User: A histidine on a target helix sits between a tyrosine, an aspartate and a leucine of my 88-residue minibinder. The target is a DUF4325 domain-containing protein from Candidatus Nitrosocosmicus sp. SS.

Target sequence: MNMSNIPIISIKDSISPHLAIRKSVISFFEKDIIHNPSYQLKIDFSEVKSISHSFANQYLLSKKDVNKEINEINMPSNVAEMISLAQNAIDSPKRTEPIADQEIPTEELKQS

Starting binder: MREEERERERARRLARRFIRRIRRRIRRFRRRNGDEDDKSTKEAVKYVTKYAVLIQRMLDEILDDTSDTAEVTRIMNFFLNDFLDLLV

A model of the two together, with the target as the first chain:
């Protein structure tokens, strides 16, 4: 019985060499990650040429949300740095000082 | 061939203009927030500066790989919208 057969998923083939928008992340996880029966997955970043911060941020949030062990392979240095930048923002308290964008509008922005 | 070179030059001009716009926005952000000598503001300035460096490097790589100005423009718009969200 082979317990270590780990699927490899090409994110470039699933989305694009240019990883630009949050919606693409959500679709990718729904189509290729969440419904995959394997608990362990490798995501192959070969041939990815660009990644936006919004994509990187959503990718990390979606990855945290799935109950799977995901390992990234072949990540280009610029992509890895953007992912790291987004991770640092998630790990750092954004609200160490509530600023003008949070003076009144937090309640108004959420009141729908 | 000549048309392809013309398109690549056009894409490079757009990319240079885009980067200058981002750098101006960073300078404005730094001026508005640089008087606040706290950890949160210093980290935000570092964050936005590193983002701009990464965007420039990725655009340089894309321009070496493609002469399609429409594609480059589309990617730059994603980076721009992304950047504006970071500054809000």
């Amino acid at each position: 019985m082979n317990m270590s057969n780990i699927p490899i998923i090409s994110i470039k083939d699933s989305i694009s060499p240019h990883l630009a928008i949050r919606k693409s992340v959500i679709s990718f996880f729904e189509k290729d990650i969440i419904h995959n029966p394997s608990y362990q997955l490798k995501i192959d970043f070969s041939e990815v040429k660009s990644i936006s911060h919004s994509f990187a941020n959503q990718y990390l949030l979606s990855k945290k949300d799935v109950n799977k062990e995901i390992n990234e392979i072949n990540m280009p240095s610029n992509v890895a740095e953007m992912i790291s930048l987004a991770q640092n923002a998630i790990d750092s308290p954004k609200r160490t000082e509530p600023i003008a964008d949070q003076e009144i509008p937090t309640e108004e922005l959420k009141q729908s | 061939m000549r048309e392809e070179e013309r398109e690549r030059e056009r894409a490079r001009r757009l990319a240079r203009r885009f980067i200058r716009r981002i750098r101006r926005r960073i300078r404005r952000f730094r001026r508005r927030n640089g008087d606040e000598d706290d950890k949160s503001t210093k980290e935000a300035v570092k964050y936005v500066t590193k983002y701009a460096v990464l965007i420039q490097r990725m655009l340089d790589e894309i321009l070496d790989d493609t002469s399609d100005t429409a594609e480059v423009t589309r990617i730059m718009n994603f980076f721009l919208n992304d950047f504006l969200d970071l500054l809000v």

How do they fit together?

Advisor: All structures here, and all gains or losses in binding, are computed rather than measured. That histidine is target H53, met by binder Y51, D82 and L86. Binder helix 2 runs along target L85, M82, E81 and N78, while helix 3 covers target H18, A20, I21 and S52 to S54.

User: Classify the binder variant E36F+L54F as affinity-enhancing, affinity-reducing or neutral.

Advisor: Strongly affinity-reducing in the prediction, with no reliable binding arrangement. Binder L54 rests against target E81 and M82, where a rigid ring may be too bulky. E36, in a binder loop, has no steady contact, but its mutation could also contribute.

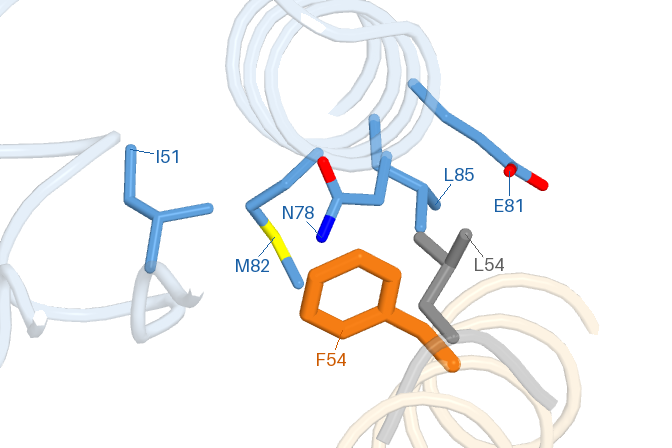
L54F near target E81, M82 and L85, with the old side chain gray, the new one orange and target residues blue. The close-ups each come from a single predicted structure, whose polar contacts are dashed; the description keeps to bonds found in a majority of the models.

User: Would A44R+E61N be considered affinity-maturing?

Advisor: Yes, it matures predicted affinity and becomes the best design so far. Binder E61 grazes target K49 and N78; N61 grazes only N78, and the binder repositions. Binder position 44 makes no steady contact either way, so the contacts don't explain the gain.

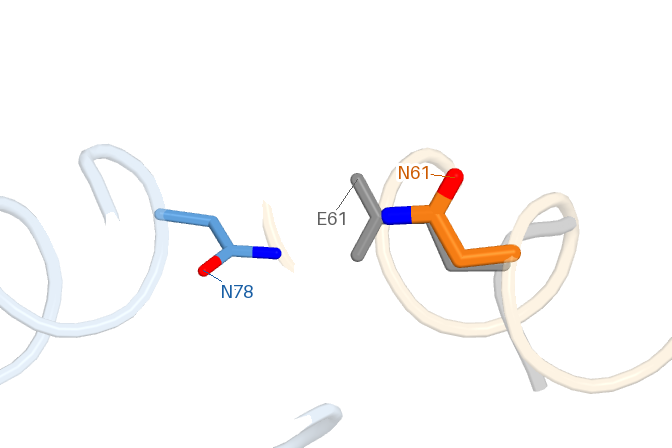
E61N beside target N78.

User: Which direction does binding move with I62A+E71Y?

Advisor: Sharply downward in the prediction, leaving no dependable complex. Binder I62 leans on target H18, which binder E71 brushes from helix 3. Alanine may cover that histidine too poorly, or tyrosine may crowd it.

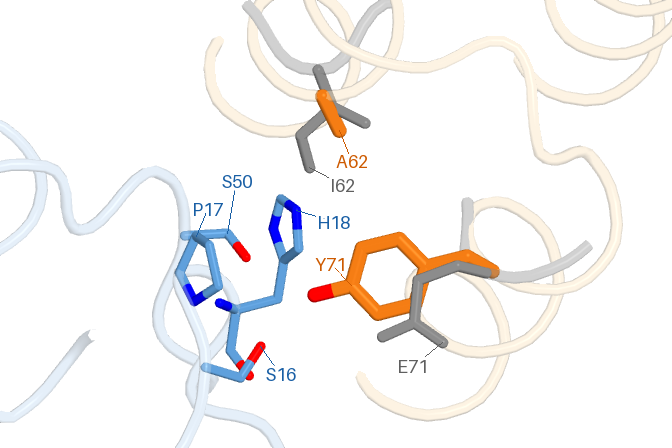
I62A+E71Y around target S16, P17, H18 and S50.

User: Does L54Q+Q56P improve affinity?

Advisor: No, predicted affinity drops steeply, and placement becomes uncertain. Glutamine puts a polar group where binder L54 meets target N78, E81 and M82. Binder Q56 has no steady contact, but proline could kink helix 2, so either mutation might be responsible.

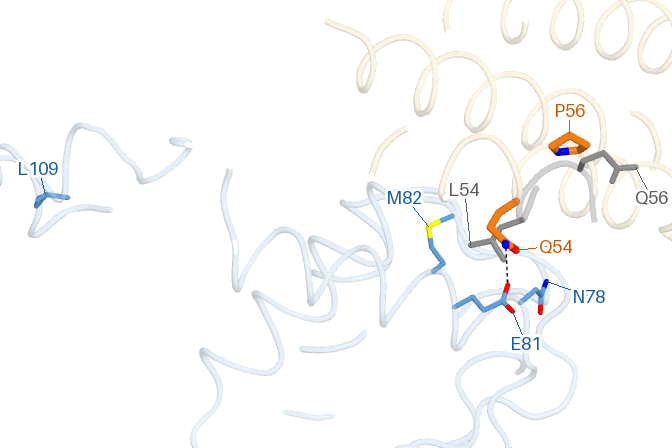
L54Q+Q56P with target N78, E81, M82 and L109.

User: How would you classify K42M+I62L+F79W+L86V?

Advisor: As strongly affinity-reducing, with no convincing complex predicted. Binder K42 has no steady partner, but binder I62, F79 and L86 rest on target H18, S52 and H53, respectively. The replacements stay hydrophobic, which suggests shape matters, though no single culprit emerges.

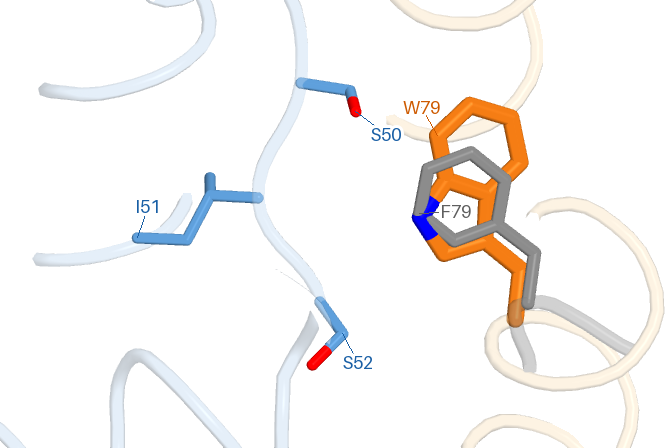
F79W beside target S50, I51 and S52.

User: Does L54K+F78Q count as affinity maturation?

Advisor: No, it badly erodes predicted affinity, and the binder finds no trustworthy position. Lysine could in principle pair with target E81, but it replaces the leucine covering target M82. Binder F78, against target A20 and I21, also turns polar. Losing hydrophobic cover is a plausible cause.

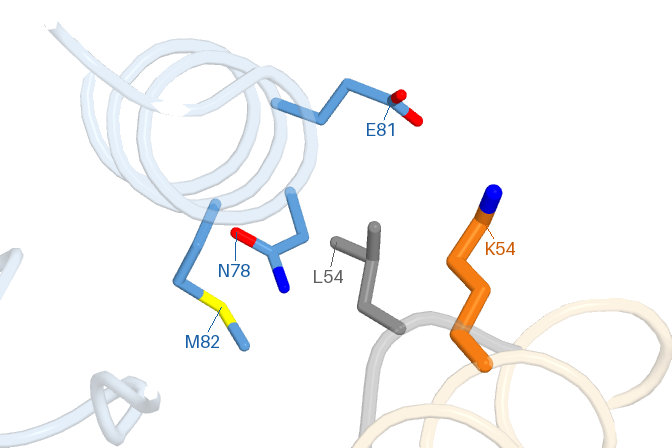
L54K near target N78, E81 and M82.

User: Which way does binding go with I62V+D65S?

Advisor: Upward in the prediction, making this the best design so far. Binder V62 keeps isoleucine's contact with target H18. Binder S65 rests against target K49, giving up the aspartate's salt bridge as the binder shifts. Smaller side chains may let this end of helix 2 settle better.

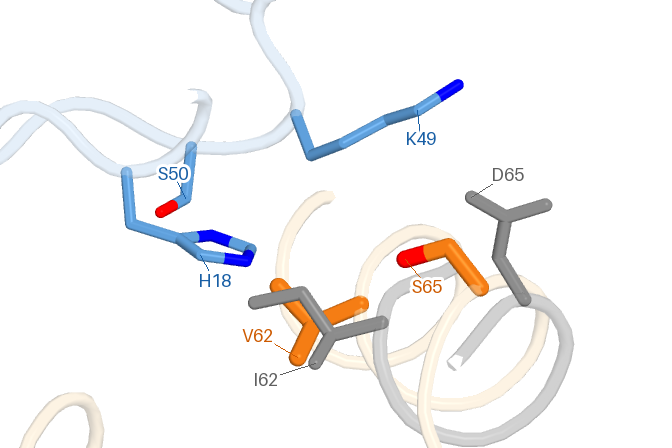
I62V+D65S with target H18, K49 and S50.

User: Is affinity better with Y47F+R57Y?

Advisor: No, predicted affinity falls heavily, without a credible docking arrangement. Binder Y47 hydrogen-bonds to target H53 and the backbone of L85; phenylalanine lacks the necessary hydroxyl. Binder R57 hydrogen-bonds to target N78 and forms a salt bridge with E81, which uncharged tyrosine cannot retain. Either loss could matter.

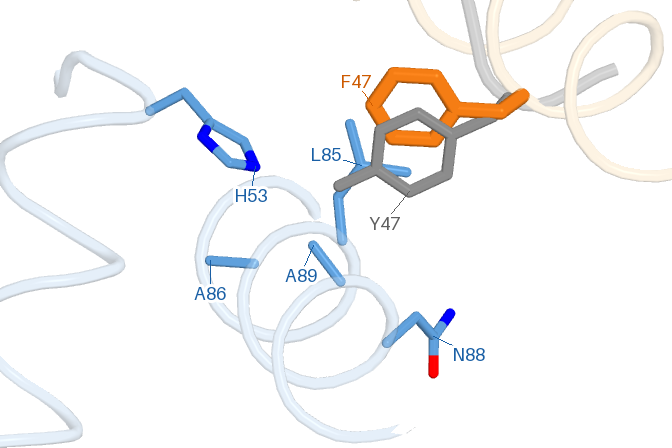
Y47F among target H53, L85, A86, N88 and A89.

User: Classify Y51L+L86V.

Advisor: Affinity-reducing, as modelled. Binder L51 keeps the tyrosine's contacts with target M82 and L85 and adds H53, while binder V86 still meets H53. However, the binder moves and its L54 loses target N78. The smaller side chains may fill this surface less snugly.

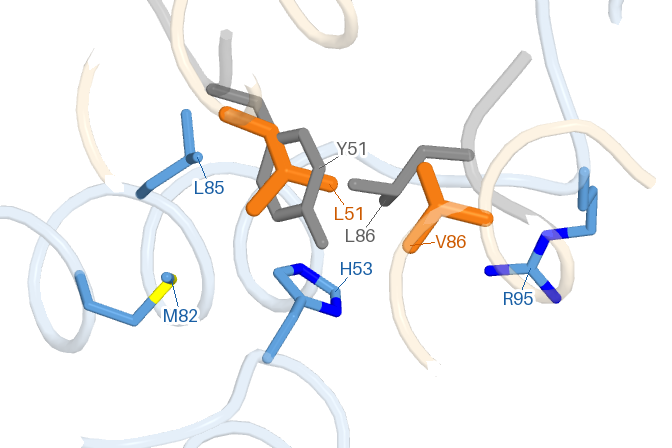
Y51L+L86V with target H53, M82, L85 and R95.

User: Would S40E+A52L+D64K+F78I mature affinity?

Advisor: Yes, predicted affinity rises, and this is now the best design so far. Binder I78 keeps target A20 but releases I21. Binder E40 newly brushes target R95, while binder positions 52 and 64 remain without steady contacts. The interface adjusts: binder Y51 gains target H53, and binder L54 trades target N78 for L85. That repacking may help, but no mutation earns individual credit.

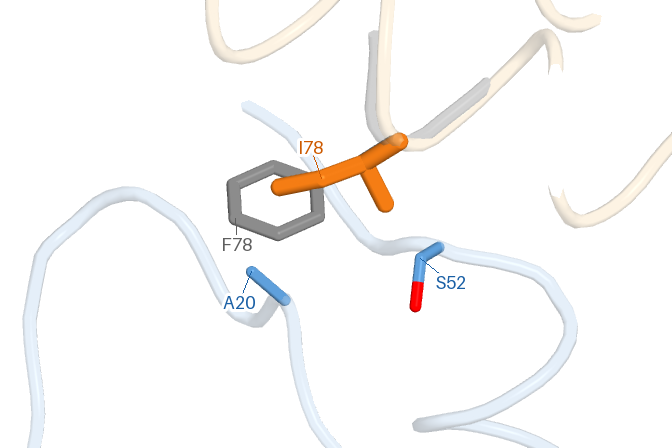
F78I beside target A20 and S52.

User: Where does R57H+M58S take binding?

Advisor: Far downward, by prediction. Binder H57 still touches target N78 but loses arginine's salt bridge to E81. Binder M58 spans target S50, I51, N78 and M82, whereas serine reaches only S50. The binder shifts, and its K50 leaves target L85. Both replacements seem too short for these partners.

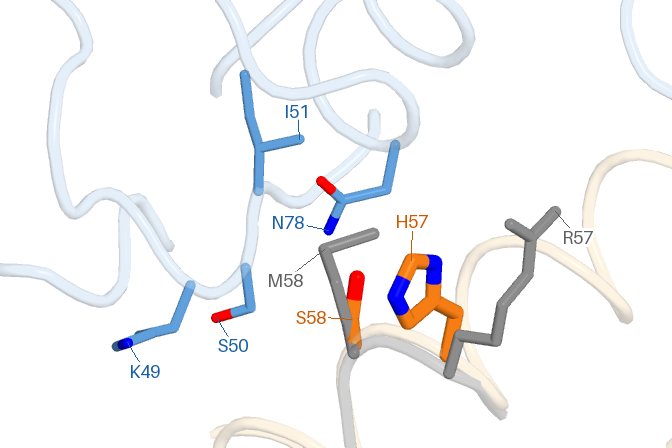
R57H+M58S with target K49, S50, I51 and N78.

User: Does E40A+Y51R improve affinity?

Advisor: No, computed affinity drops greatly. Binder A40 loses the faint contact with target R95. Binder R51 retains target H53 but abandons M82 and L85, a hydrophobic patch probably unsuited to its charge. As the binder moves, its F79 gains target S50 and I51, but its Y47 loses the bond to target L85's backbone and its L86 leaves target H53.

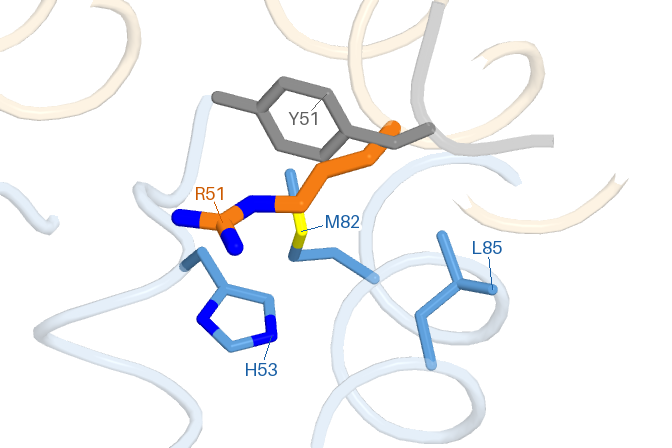
Y51R facing target H53, M82 and L85.

User: What class does R57K+M58N fall into?

Advisor: Affinity-enhancing in the prediction, and it becomes the best design so far. Binder K57 loses contact with target N78 but preserves the E81 salt bridge. Binder N58 gives up target M82, stays against S50, and hydrogen-bonds to N78 and the backbone of I51. Its amide appears to satisfy polar groups that methionine merely covers and serine doesn't reach.

With the accompanying shift, binder N61 bonds to target K49's backbone, and binder S65 replaces E71 as a hydrogen-bond partner of target H18.

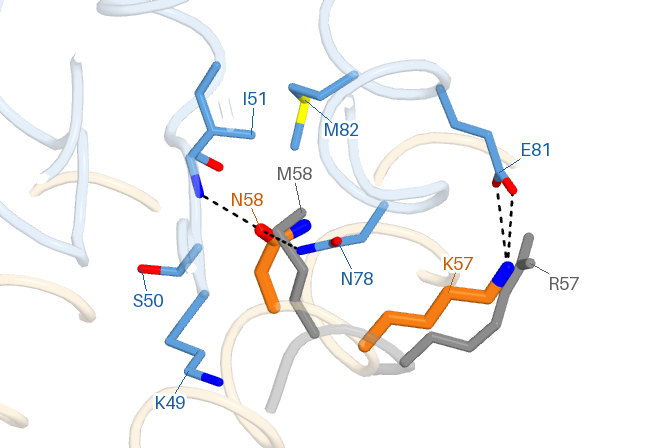
R57K+M58N with target K49, S50, I51, N78, E81 and M82.

User: Is L14I+F79M affinity-maturing?

Advisor: No, it erodes predicted affinity. Binder F79 lies against target S52, whereas methionine only skims I51. On binder helix 1, I14 newly meets target Q111 and S112, and R10 also reaches S112. These contacts at the target's tip apparently don't compensate for losing the flat ring.

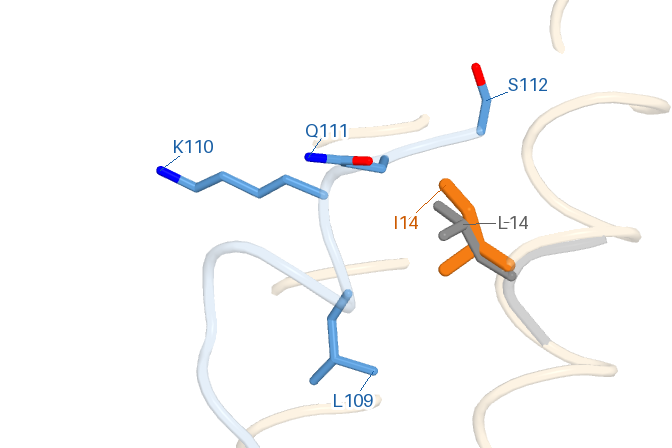
L14I near target L109, K110, Q111 and S112.

User: Which direction does binding move with F18I+D37G?

Advisor: Downward, as computed. Neither binder position steadily touches the target before or after, and binder F79 even gains target I51. The contacts don't explain the decline; an effect on the binder's own fold is possible.

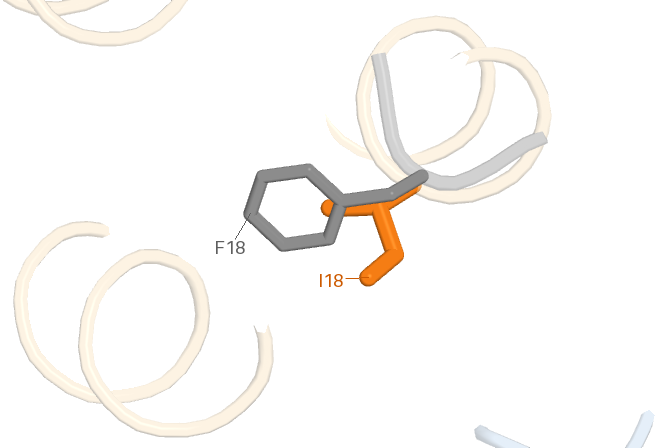
F18I, with no target residue close enough to draw.

User: Does affinity improve with F79D+D82E?

Advisor: No, predicted affinity drops sharply. Binder D82 hydrogen-bonds to the backbone of target H53 and S54, and to S54's side chain. The longer glutamate loses the backbone bonds, suggesting that exact reach matters. Binder D79 only grazes target S52 and H53, and adds a nearby negative charge. The binder shifts, and its S65, I78 and L86 lose target H18, A20 and H53, respectively.

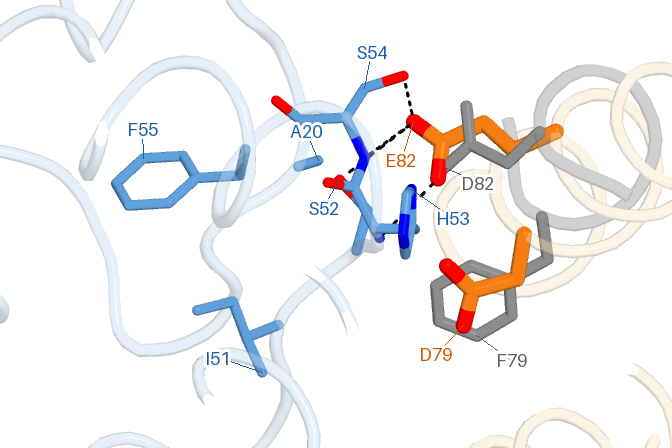
F79D+D82E with target A20 and I51 through F55.

User: Classify E4R+V48A.

Advisor: Neutral in the prediction, so the best design so far stands. Binder position 4 has no steady contact either way, and binder A48 newly brushes target I99. Binder F83 gains target A100 while binder Y51 loses target M82, changes that may roughly cancel.

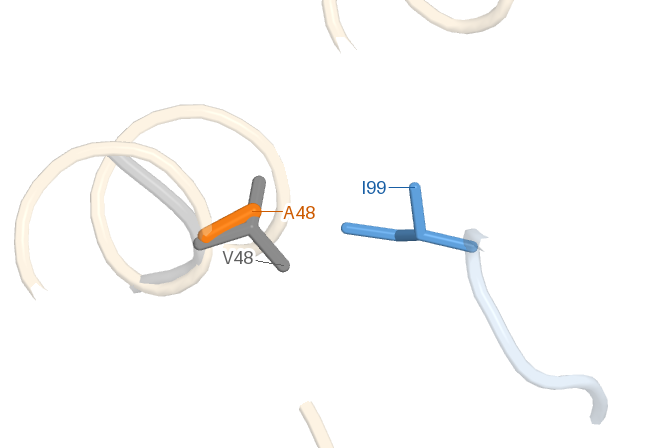
V48A near target I99.

User: Which design is best overall?

Advisor: The one carrying S40E+A44R+A52L+R57K+M58N+E61N+I62V+D64K+D65S+F78I. It is predicted to bind far better than the starting design, with a confidently modelled interface.

Final binder: MREEERERERARRLARRFIRRIRRRIRRFRRRNGDEDDKETKERVKYVTKYLVLIQKNLDNVLKSTSDTAEVTRIMNIFLNDFLDLLV

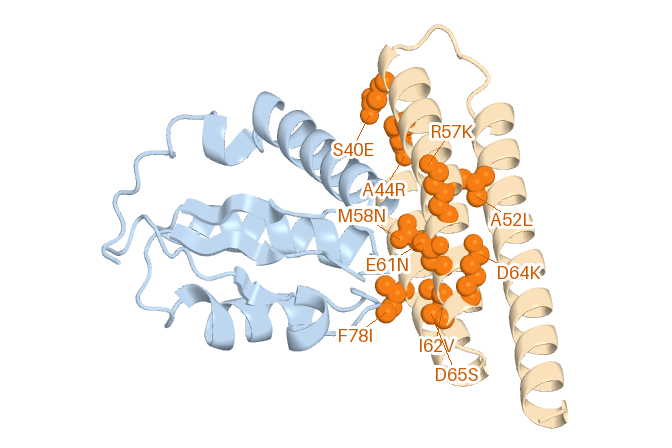
The whole final complex, with the target pale blue, the binder pale orange and side chains that differ from the start as orange spheres.

User: What does this target want from a binder?

Advisor: The predictions favor hydrophobic cover combined with precisely placed polar groups, although mutations tested together leave individual contributions uncertain.

Around target H53, M82 and L85, they favor binder Y47 for its hydroxyl and ring, Y51 for broad packing, and leucines at 54 and 86. Binder D82 supplies a short carboxylate for the backbone of target H53 and S54, while binder F79 lays a ring against target S52.

Target E81 suits a long, positive side chain at binder 57. Target N78 and the backbone of I51 and K49 suit the amides of binder N58 and N61. Target H18 is met by compact binder V62 and S65, alongside I75, and target A20 suits a hydrophobic residue at binder 78.

The predictions argue against variants that put charge at binder 51, 54 or 79, a ring or polar group at 54, or proline in helix 2. They also disfavor those that remove the hydroxyl at 47 or the charge at 57, shorten 58 to serine, or lengthen the aspartate at 82.